Scientist: The target is SsrA-binding protein from Helicobacter hepaticus: MPIRVIAKNKKAYFDYEILQSLESGIVLQGSEVKSIRAGRVNLKDSFIKIIRGEAFLFNAHISFLQTTYTHFKPNERRERKLLLHKKEIDKLFGSVSKESLSIVPLNIYFNQKNKIKLCIALVRGKKLHDKRESIKKKMLEREARAHMKSYGKKL

The starting nanobody, numbered sequentially along its chain, is: QVQLVETGGGLVQTGGSLRLSCKASGRTSSIYGMGWFRQAPGKERDFVAKIWWSDGSTTYADSVKGRFTISRDNASNMVYLLMNNLKPEDTAVYYCAASLIFVFIGPDEEDYNYWGQGTQVTVSS

A model of the two together, with the target as the first chain:
Amino acid sequence: MPIRVIAKNKKAYFDYEILQSLESGIVLQGSEVKSIRAGRVNLKDSFIKIIRGEAFLFNAHISFLQTTYTHFKPNERRERKLLLHKKEIDKLFGSVSKESLSIVPLNIYFNQKNKIKLCIALVRGKKLHDKRESIKKKMLEREARAHMKSYGKKL
Amino acid sequence: QVQLVETGGGLVQTGGSLRLSCKASGRTSSIYGMGWFRQAPGKERDFVAKIWWSDGSTTYADSVKGRFTISRDNASNMVYLLMNNLKPEDTAVYYCAASLIFVFIGPDEEDYNYWGQGTQVTVSS
């Protein structure tokens, strides 16, 4: 099957300079897998921490699918363990120990084997000047795309 | 950090050919793909072509399929755009772009993290 991107962390592309990225697995509950297949996942403001040699995704929102009524609401923003090789975790930990570097998810996707994976990235915060230029450019491009869409044109 | 420098732009007659080059330097081992975009006066920057770094597979915008070829030279960190059968509507500033995003880059500018300053291509009648 072709790779299928489910959600992008668009704010992270804006906030951070991406220094490198890699694929990570993620430990999910069966209900979360169903939610992700339905596109009910949001990576905004999520982040990754390495704790005692293991990587965890924090604050990612996987919405409960309401197929039956329930009085219990699962924790939709629970931490989730990431599946990385030890040498990958060690490399990331060494890099994050430097000031100004962080690990964030960029997107979540189905790979060619139909497995849910994350693209995670080592990032640095963008300088204020670069953020202003990005905001202005993005606003102008969004306005131009809106006008083109009103005429029914698409790539 | 990745720096991209385009060369090879210029003036060419309709039906002519031109080859653009892009040299990547800096943290090039983090690159997963590279592409070309173009911006005609008064228009948005449009996708032209991309190439995956790992397997060399390519994708083209419909407007350039069969006329343009993207390729790379592994040894020199160079990406090329060979443009054949050029038309006046191909007139634009051409930008090289690089993506450090592991799994998927589409035709959208947001999927590309680093950009060159551009090279002018002008196709006269």
């Amino acid at each position: 099957m072709p790779i299928r991107v489910i959600a992008k962390n668009k704010k992270a592309y804006f906030d951070y300079e991406i220094l490198q990225s890699l694929e990570s697995g993620i430990v999910l509950q069966g209900s979360e897998v169903k939610s992700i297949r339905a596109g009910r996942v949001n990576l905004k403001d999520s982040f990754i921490k390495i704790i005692r040699g293991e990587a965890f995704l924090f604050n990612a929102h996987i919405s409960f699918l309401q197929t039956t009524y329930t009085h219990f609401k699962p924790n939709e923003r629970r931490e989730r363990k990431l599946l990385l090789h030890k040498k990958e975790i060690d490399k990331l930990f060494g890099s994050v120990s430097k000031e100004s570097l962080s690990i964030v998810p960029l997107n979540i996707y189905f790979n060619q084997k139909n497995k849910i994976k994350l693209c995670i990235a080592l990032v640095r915060g963008k300088k204020l000047h670069d953020k202003r230029e990005s905001i202005k450019k993005k606003m102008l491009e969004r306005e131009a795309r809106a006008h083109m869409k009103s005429y029914g044109k698409k790539l | 950090q990745v720096q991209l420098v385009e060369t090879g732009g210029g003036l060419v007659q309709t039906g002519g050919s031109l080859r653009l080059s892009c040299k990547a330097s800096g943290r090039t081992s983090s690159i997963y793909g590279m592409g070309w975009f173009r911006q005609a006066p008064g228009k948005e920057r449009d996708f032209v072509a991309k190439i995956w770094w790992s397997d060399g597979s390519t994708t083209y915008a419909d407007s350039v399929k069969g006329r343009f070829t993207i390729s790379r030279d592994n040894a020199s960190n160079m990406v090329y755009l060979l443009m054949n059968n050029l038309k006046p509507e191909d007139t634009a500033v051409y930008y090289c772009a690089a993506s450090l995003i592991f799994v998927f880059i589409g035709p959208d500018e947001e999927d590309y993290n680093y950009w060159g300053q551009g090279t002018q291509v002008t196709v006269s009648s």

Colleague: All structures here are modelled, and the binding effects are predicted from them rather than measured.

Scientist: In the first round, does Asn113Leu give the binder better affinity?

Colleague: No, predicted affinity is far poorer. The binder's Asn113 rests against target Ile18, but with leucine there is no reliable bound structure. A hydrophobic neighbour might seem to suit leucine, so that contact doesn't explain the loss.

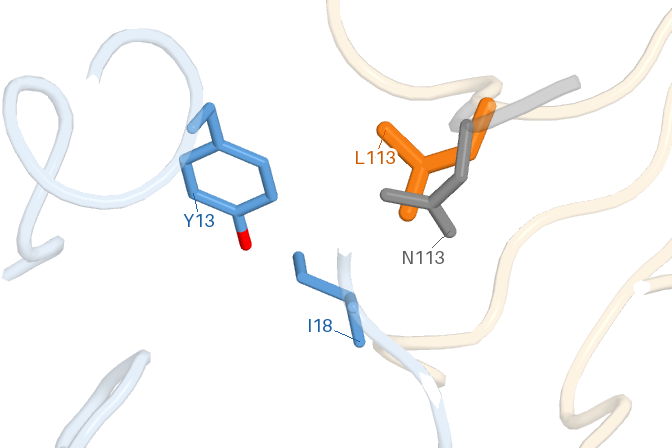
Asn113Leu is shown with target Tyr13 and Ile18, with the old side chain gray, the new one orange and target residues blue. Each close-up shows one of several predicted models, with close polar atoms joined by dashes; the text follows the consensus of the predictions, so the two can differ.

Scientist: What's the verdict on Tyr32Pro, in CDR1?

Colleague: Highly detrimental, by prediction. The parent's Tyr32 lies against target Ser21 and hydrogen-bonds to its backbone. Proline lacks both the aromatic ring and a hydrogen-bond donor, which may be why the variant has no dependable placement.

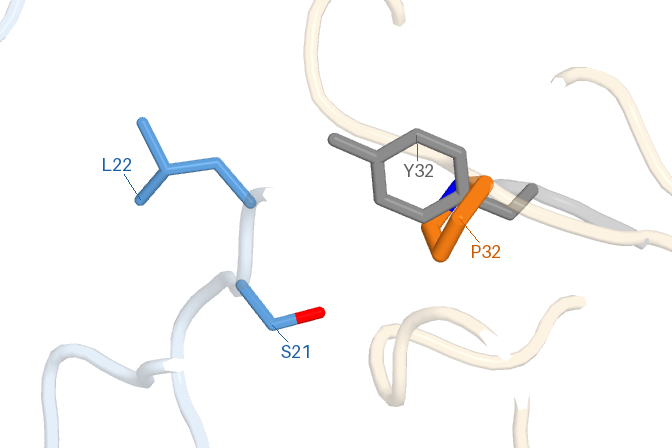
Tyr32Pro is shown with target Ser21 and Leu22.

Scientist: How would Glu109Pro, in CDR3, change engagement with the target?

Colleague: It is expected to weaken engagement. The binder's Glu109 has no lasting target contact, yet the complex becomes uncertain with proline. Perhaps restricting the backbone disturbs the loop's shape.

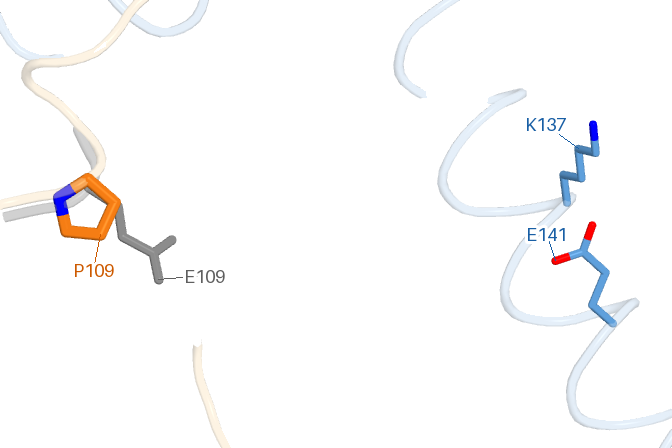
Glu109Pro is shown with target Lys137 and Glu141.

Scientist: And Leu100Ser: tighter, looser or the same?

Colleague: Much looser, as modelled. Leu100 in CDR3 nestles against target Ile18 and Leu19, while its backbone hydrogen-bonds to target Ser21. The variant cannot be placed with confidence, plausibly because small, polar serine leaves that hydrophobic patch uncovered.

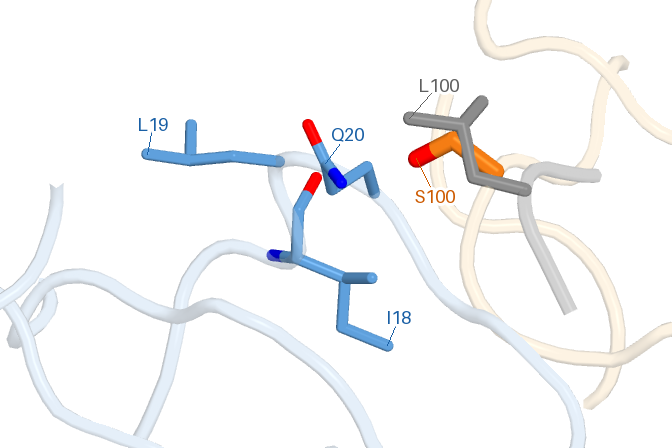
Leu100Ser, laid onto the parent's pose, is shown with target Ile18, Leu19 and Gln20.

Scientist: Would Val103Ile be preferred over the parent?

Colleague: No, the parent is predicted to bind better. Its Val103 fits against target Ile3 and Tyr109, whereas isoleucine leaves the docking in doubt. Both are hydrophobic and branched, so there may be little room for an extra carbon.

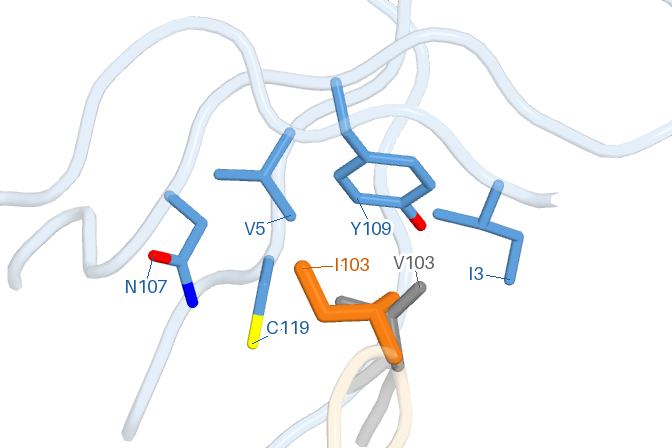
Val103Ile is shown with target Ile3, Val5, Asn107, Tyr109 and Cys119.

Scientist: What's the binding verdict on Leu100Tyr?

Colleague: Unfavorable, with far weaker computed binding. No trustworthy arrangement replaces leucine's fit against target Ile18 and Leu19. Taken with serine, this suggests the site needs a particular size and shape of nonpolar side chain.

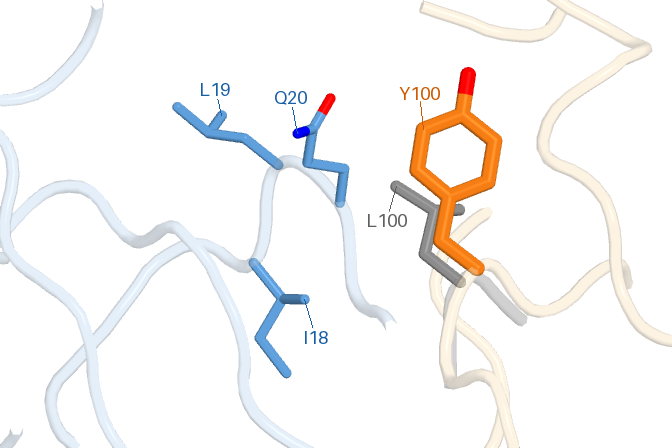
Leu100Tyr is shown with target Ile18, Leu19 and Gln20.

Scientist: Does Asn113Val improve affinity?

Colleague: No, predicted affinity falls sharply. Asparagine touches target Ile18, while the valine variant has no clear binding mode. Since leucine also fails, I infer that this binder position prefers a polar side chain.

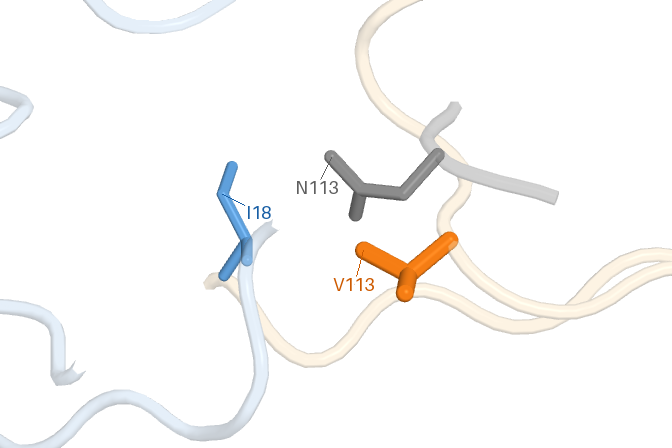
Asn113Val is shown with target Ile18.

Scientist: Your verdict on Tyr32Gly?

Colleague: Detrimental in the predictions, though less so than proline. Glycine removes the side chain that meets target Ser21, and the binder's placement becomes unreliable. Both substitutions point to a contribution from the tyrosine itself.

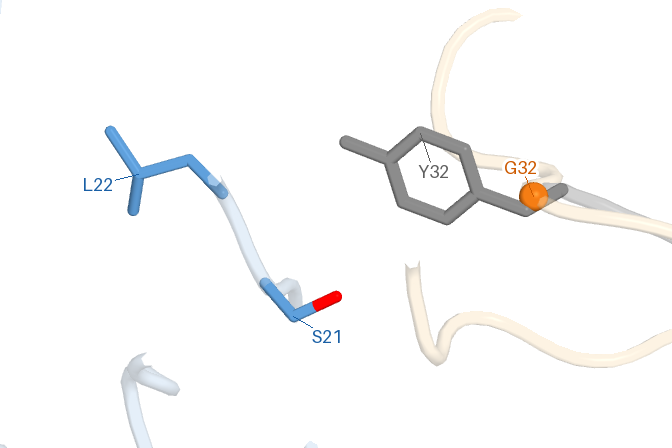
Tyr32Gly is shown with target Ser21 and Leu22.

Scientist: How would Ser54Thr and Asp111Glu together change engagement?

Colleague: They greatly strengthen predicted engagement, and this variant becomes the parent. Position 54 in CDR2 makes no persistent contact either way. In CDR3, Glu111 keeps aspartate's salt bridge to target Lys8 and also lies against that lysine and target Tyr13, perhaps through its longer reach.

Elsewhere, binder Trp52 now meets target Ile3 and binder Asp55 hydrogen-bonds to target Gln112, while binder Ser30 and Tyr114 lose their hydrogen bonds to the target's Leu19 backbone and Glu17, respectively. Neither mutation is tried alone, so the credit belongs to the pair.

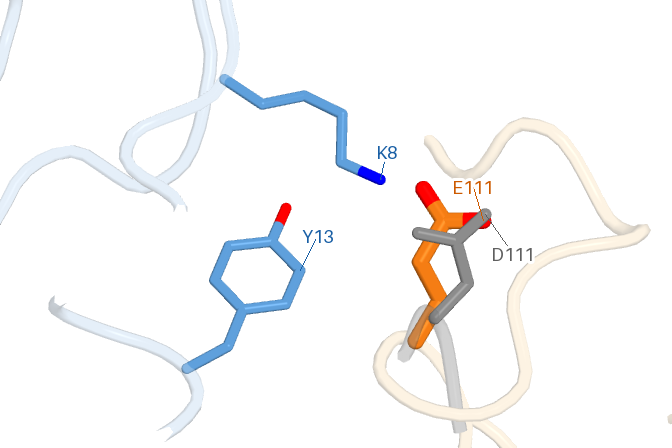
Asp111Glu is shown with target Lys8 and Tyr13.

Scientist: Is binding tighter, looser or the same with Asp55Asn?

Colleague: About the same, as computed, so the parent stays. The hydrogen bond to target Gln112 gives way to simple packing, suggesting that neither this bond nor the charge matters much.

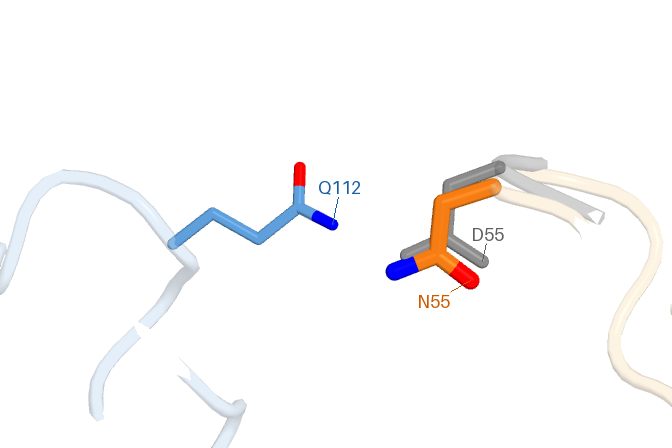
Asp55Asn is shown with target Gln112.

Scientist: Would Leu100Asp be preferred for engaging the target?

Colleague: No, the parent is expected to bind far better. Its Leu100 contacts target Ile18 and keeps the backbone bond to target Ser21, whereas aspartate yields no convincing complex. Burying a charge against a nonpolar surface is probably costly.

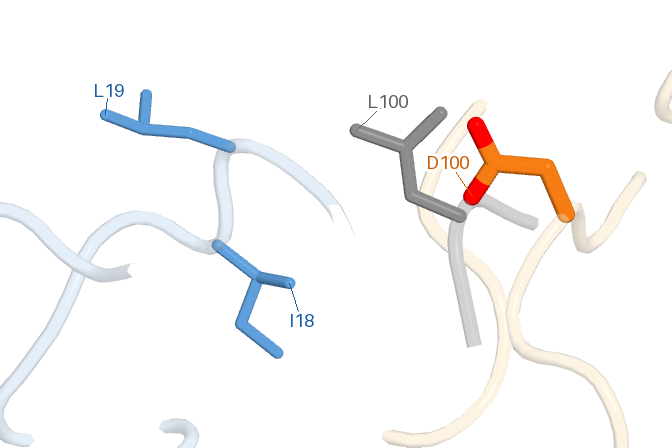
Leu100Asp is shown with target Ile18 and Leu19.

Scientist: What's the binding verdict on Phe102Val with Pro107Asp?

Colleague: Unfavorable: predicted binding is weaker. Binder Val102 retains the backbone bond to target Ser21 and the contact with target Leu22, but trades target Glu23 for Cys119. Binder position 107 has no stable contact before or after. The nanobody shifts, losing its Tyr32 packing against target Ser21, its Asp55 bond to target Gln112 and its Glu110 salt bridge to target Lys8. Either mutation, or both, could be responsible.

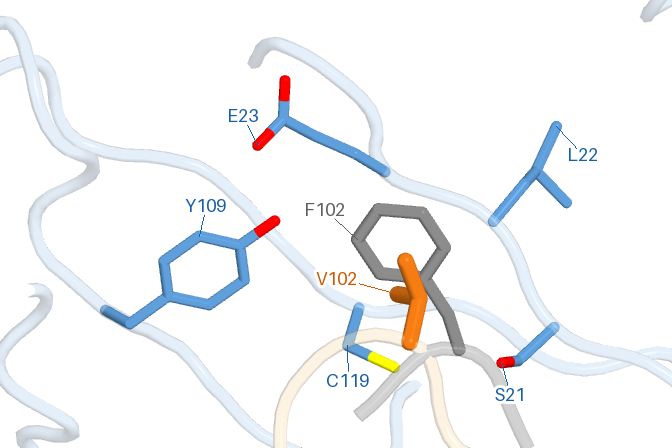
Phe102Val is shown with target Ser21, Leu22, Glu23, Tyr109 and Cys119.

Scientist: Does Asn113Gln give better affinity than the parent has?

Colleague: Yes, predicted affinity is better, and the mutation is carried forward. Like asparagine in this parent, glutamine only grazes target Ile18, but binder Glu111 gains a hydrogen bond to target Tyr13. The benefit may therefore be indirect. Unlike leucine and valine, glutamine preserves the polar amide.

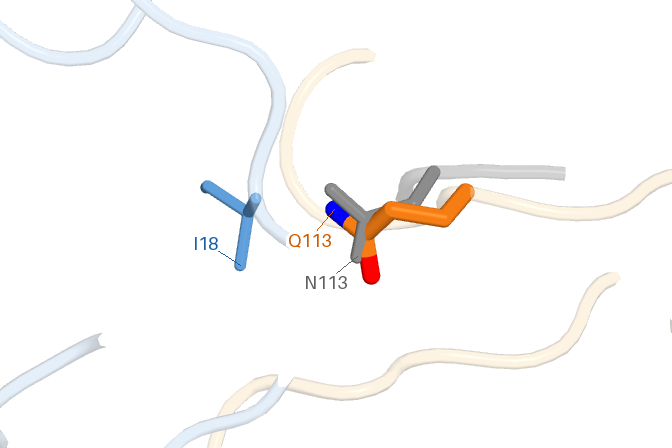
Asn113Gln is shown with target Ile18.

Scientist: And the verdict on Phe104Pro?

Colleague: Detrimental, as modelled. The binder's Phe104 just brushes target Val5, while proline makes no sustained contact, and binder Glu111 loses its packing against target Tyr13. Proline may bend CDR3 in a way that affects residues further along.

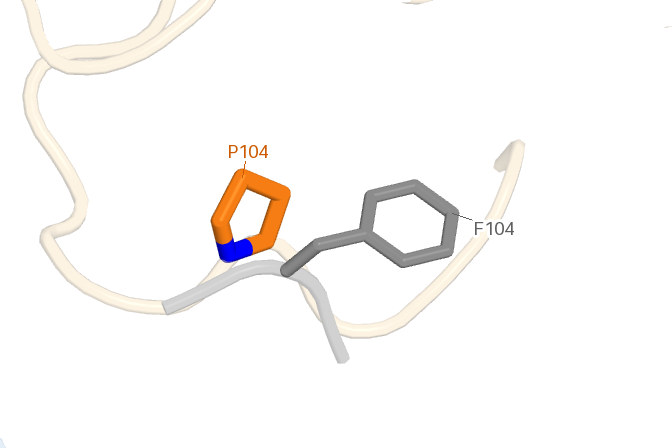
Phe104Pro is shown, with no target residue near enough to draw.

Scientist: How would Ser30His alter engagement?

Colleague: It leaves predicted engagement essentially unchanged and isn't kept. Serine in CDR1 scarcely reaches target Gln20, whereas histidine rests against it and forms a hydrogen bond. Binder Phe102 also picks up target Tyr109, but binder Glu111 loses its hydrogen bond to target Tyr13. The gains and the loss may cancel.

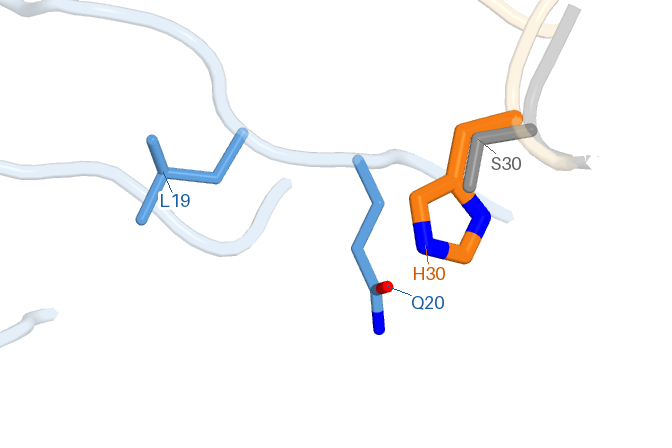
Ser30His is shown with target Leu19 and Gln20.

Scientist: Tighter, looser or the same for Phe104Ile?

Colleague: Tighter, by prediction, making this the new parent. Isoleucine keeps the glancing contact with target Val5 and adds another with target Asn107. Such light touches hardly explain the gain. Its branched side chain may favor an extended backbone beside these target strands, which proline could distort.

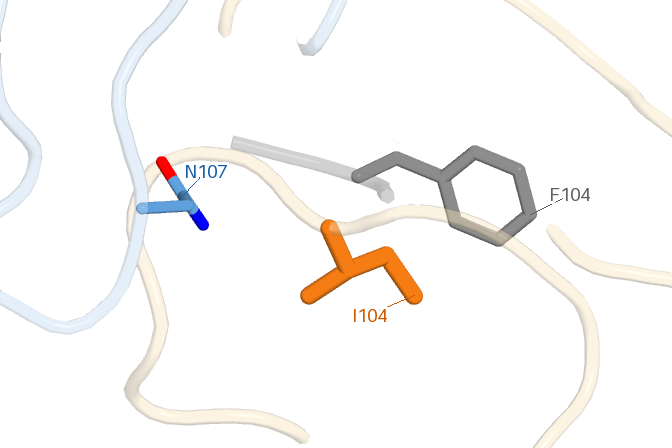
Phe104Ile is shown with target Asn107.

Scientist: Would Leu100Trp with Val103Leu be preferred over that parent?

Colleague: No, the parent's computed binding is far better. Its Leu100 sits against target Leu19 and its Val103 against target Ile3 and Tyr109, and their backbones hydrogen-bond to target Ser21 and Asn107, respectively. With both enlarged, no credible complex emerges. Crowding would fit the earlier rounds, though this one cannot separate the mutations.

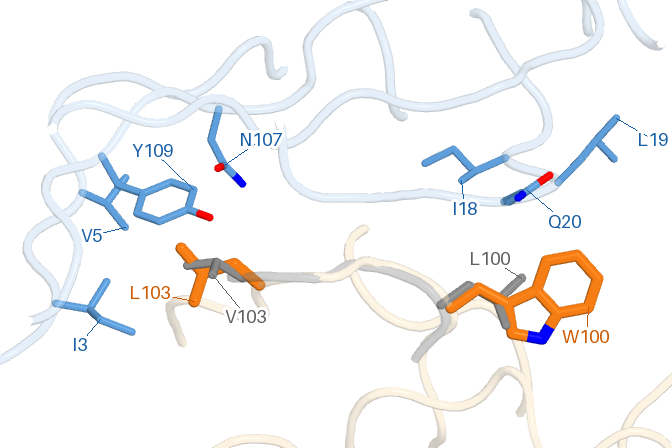
Leu100Trp and Val103Leu are shown with target Ile3, Val5, Ile18, Leu19, Gln20, Asn107 and Tyr109.

Scientist: Which design is best overall?

Colleague: The one carrying Ser54Thr, Phe104Ile, Asp111Glu and Asn113Gln. It is predicted to bind far better than the start, with a confidently modelled interface. Its sequence is: QVQLVETGGGLVQTGGSLRLSCKASGRTSSIYGMGWFRQAPGKERDFVAKIWWTDGSTTYADSVKGRFTISRDNASNMVYLLMNNLKPEDTAVYYCAASLIFVIIGPDEEEYQYWGQGTQVTVSS

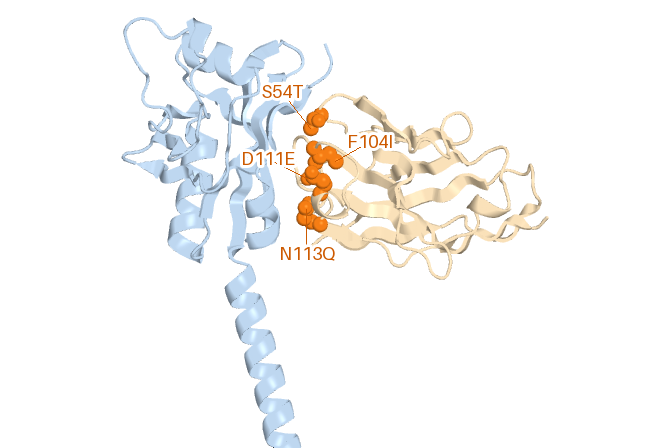
The final complex is shown with the target pale blue, the binder pale orange and side chains that differ from the start as orange spheres.

Scientist: So what does this target want from a binder?

Colleague: The predictions favor a hydrophobic CDR3 stretch fitted against the target's strands. The backbones of binder Leu100 and Phe102 bond to target Ser21, and that of binder Val103 to target Asn107. Among side chains, binder Leu100 meets target Leu19; binder Ile101 meets target Tyr13, Ile18 and Leu106; binder Phe102 meets target Leu22, Glu23 and Tyr109; binder Val103 meets target Ile3 and Tyr109; and binder Ile105 meets target Val5 and Lys8. From CDR1, Tyr32 also holds target Ser21.

They also favor acidic residues around target Lys8, which forms salt bridges with binder Asp108, Glu110 and Glu111. Both glutamates reach target Tyr13 as well. The roles of binder positions 101, 105, 108 and 110 rest on modelled contacts alone.

On the binder, the preferred choices are tyrosine at 32, leucine at 100, valine at 103, isoleucine at 104 and glutamine at 113, with phenylalanine at 102 and glutamate at 111 supported by paired mutations. The predictions argue against small polar, charged or aromatic residues at 100, extra bulk at 103, aliphatic residues at 113, glycine at 32, and proline at 32, 104 or 109.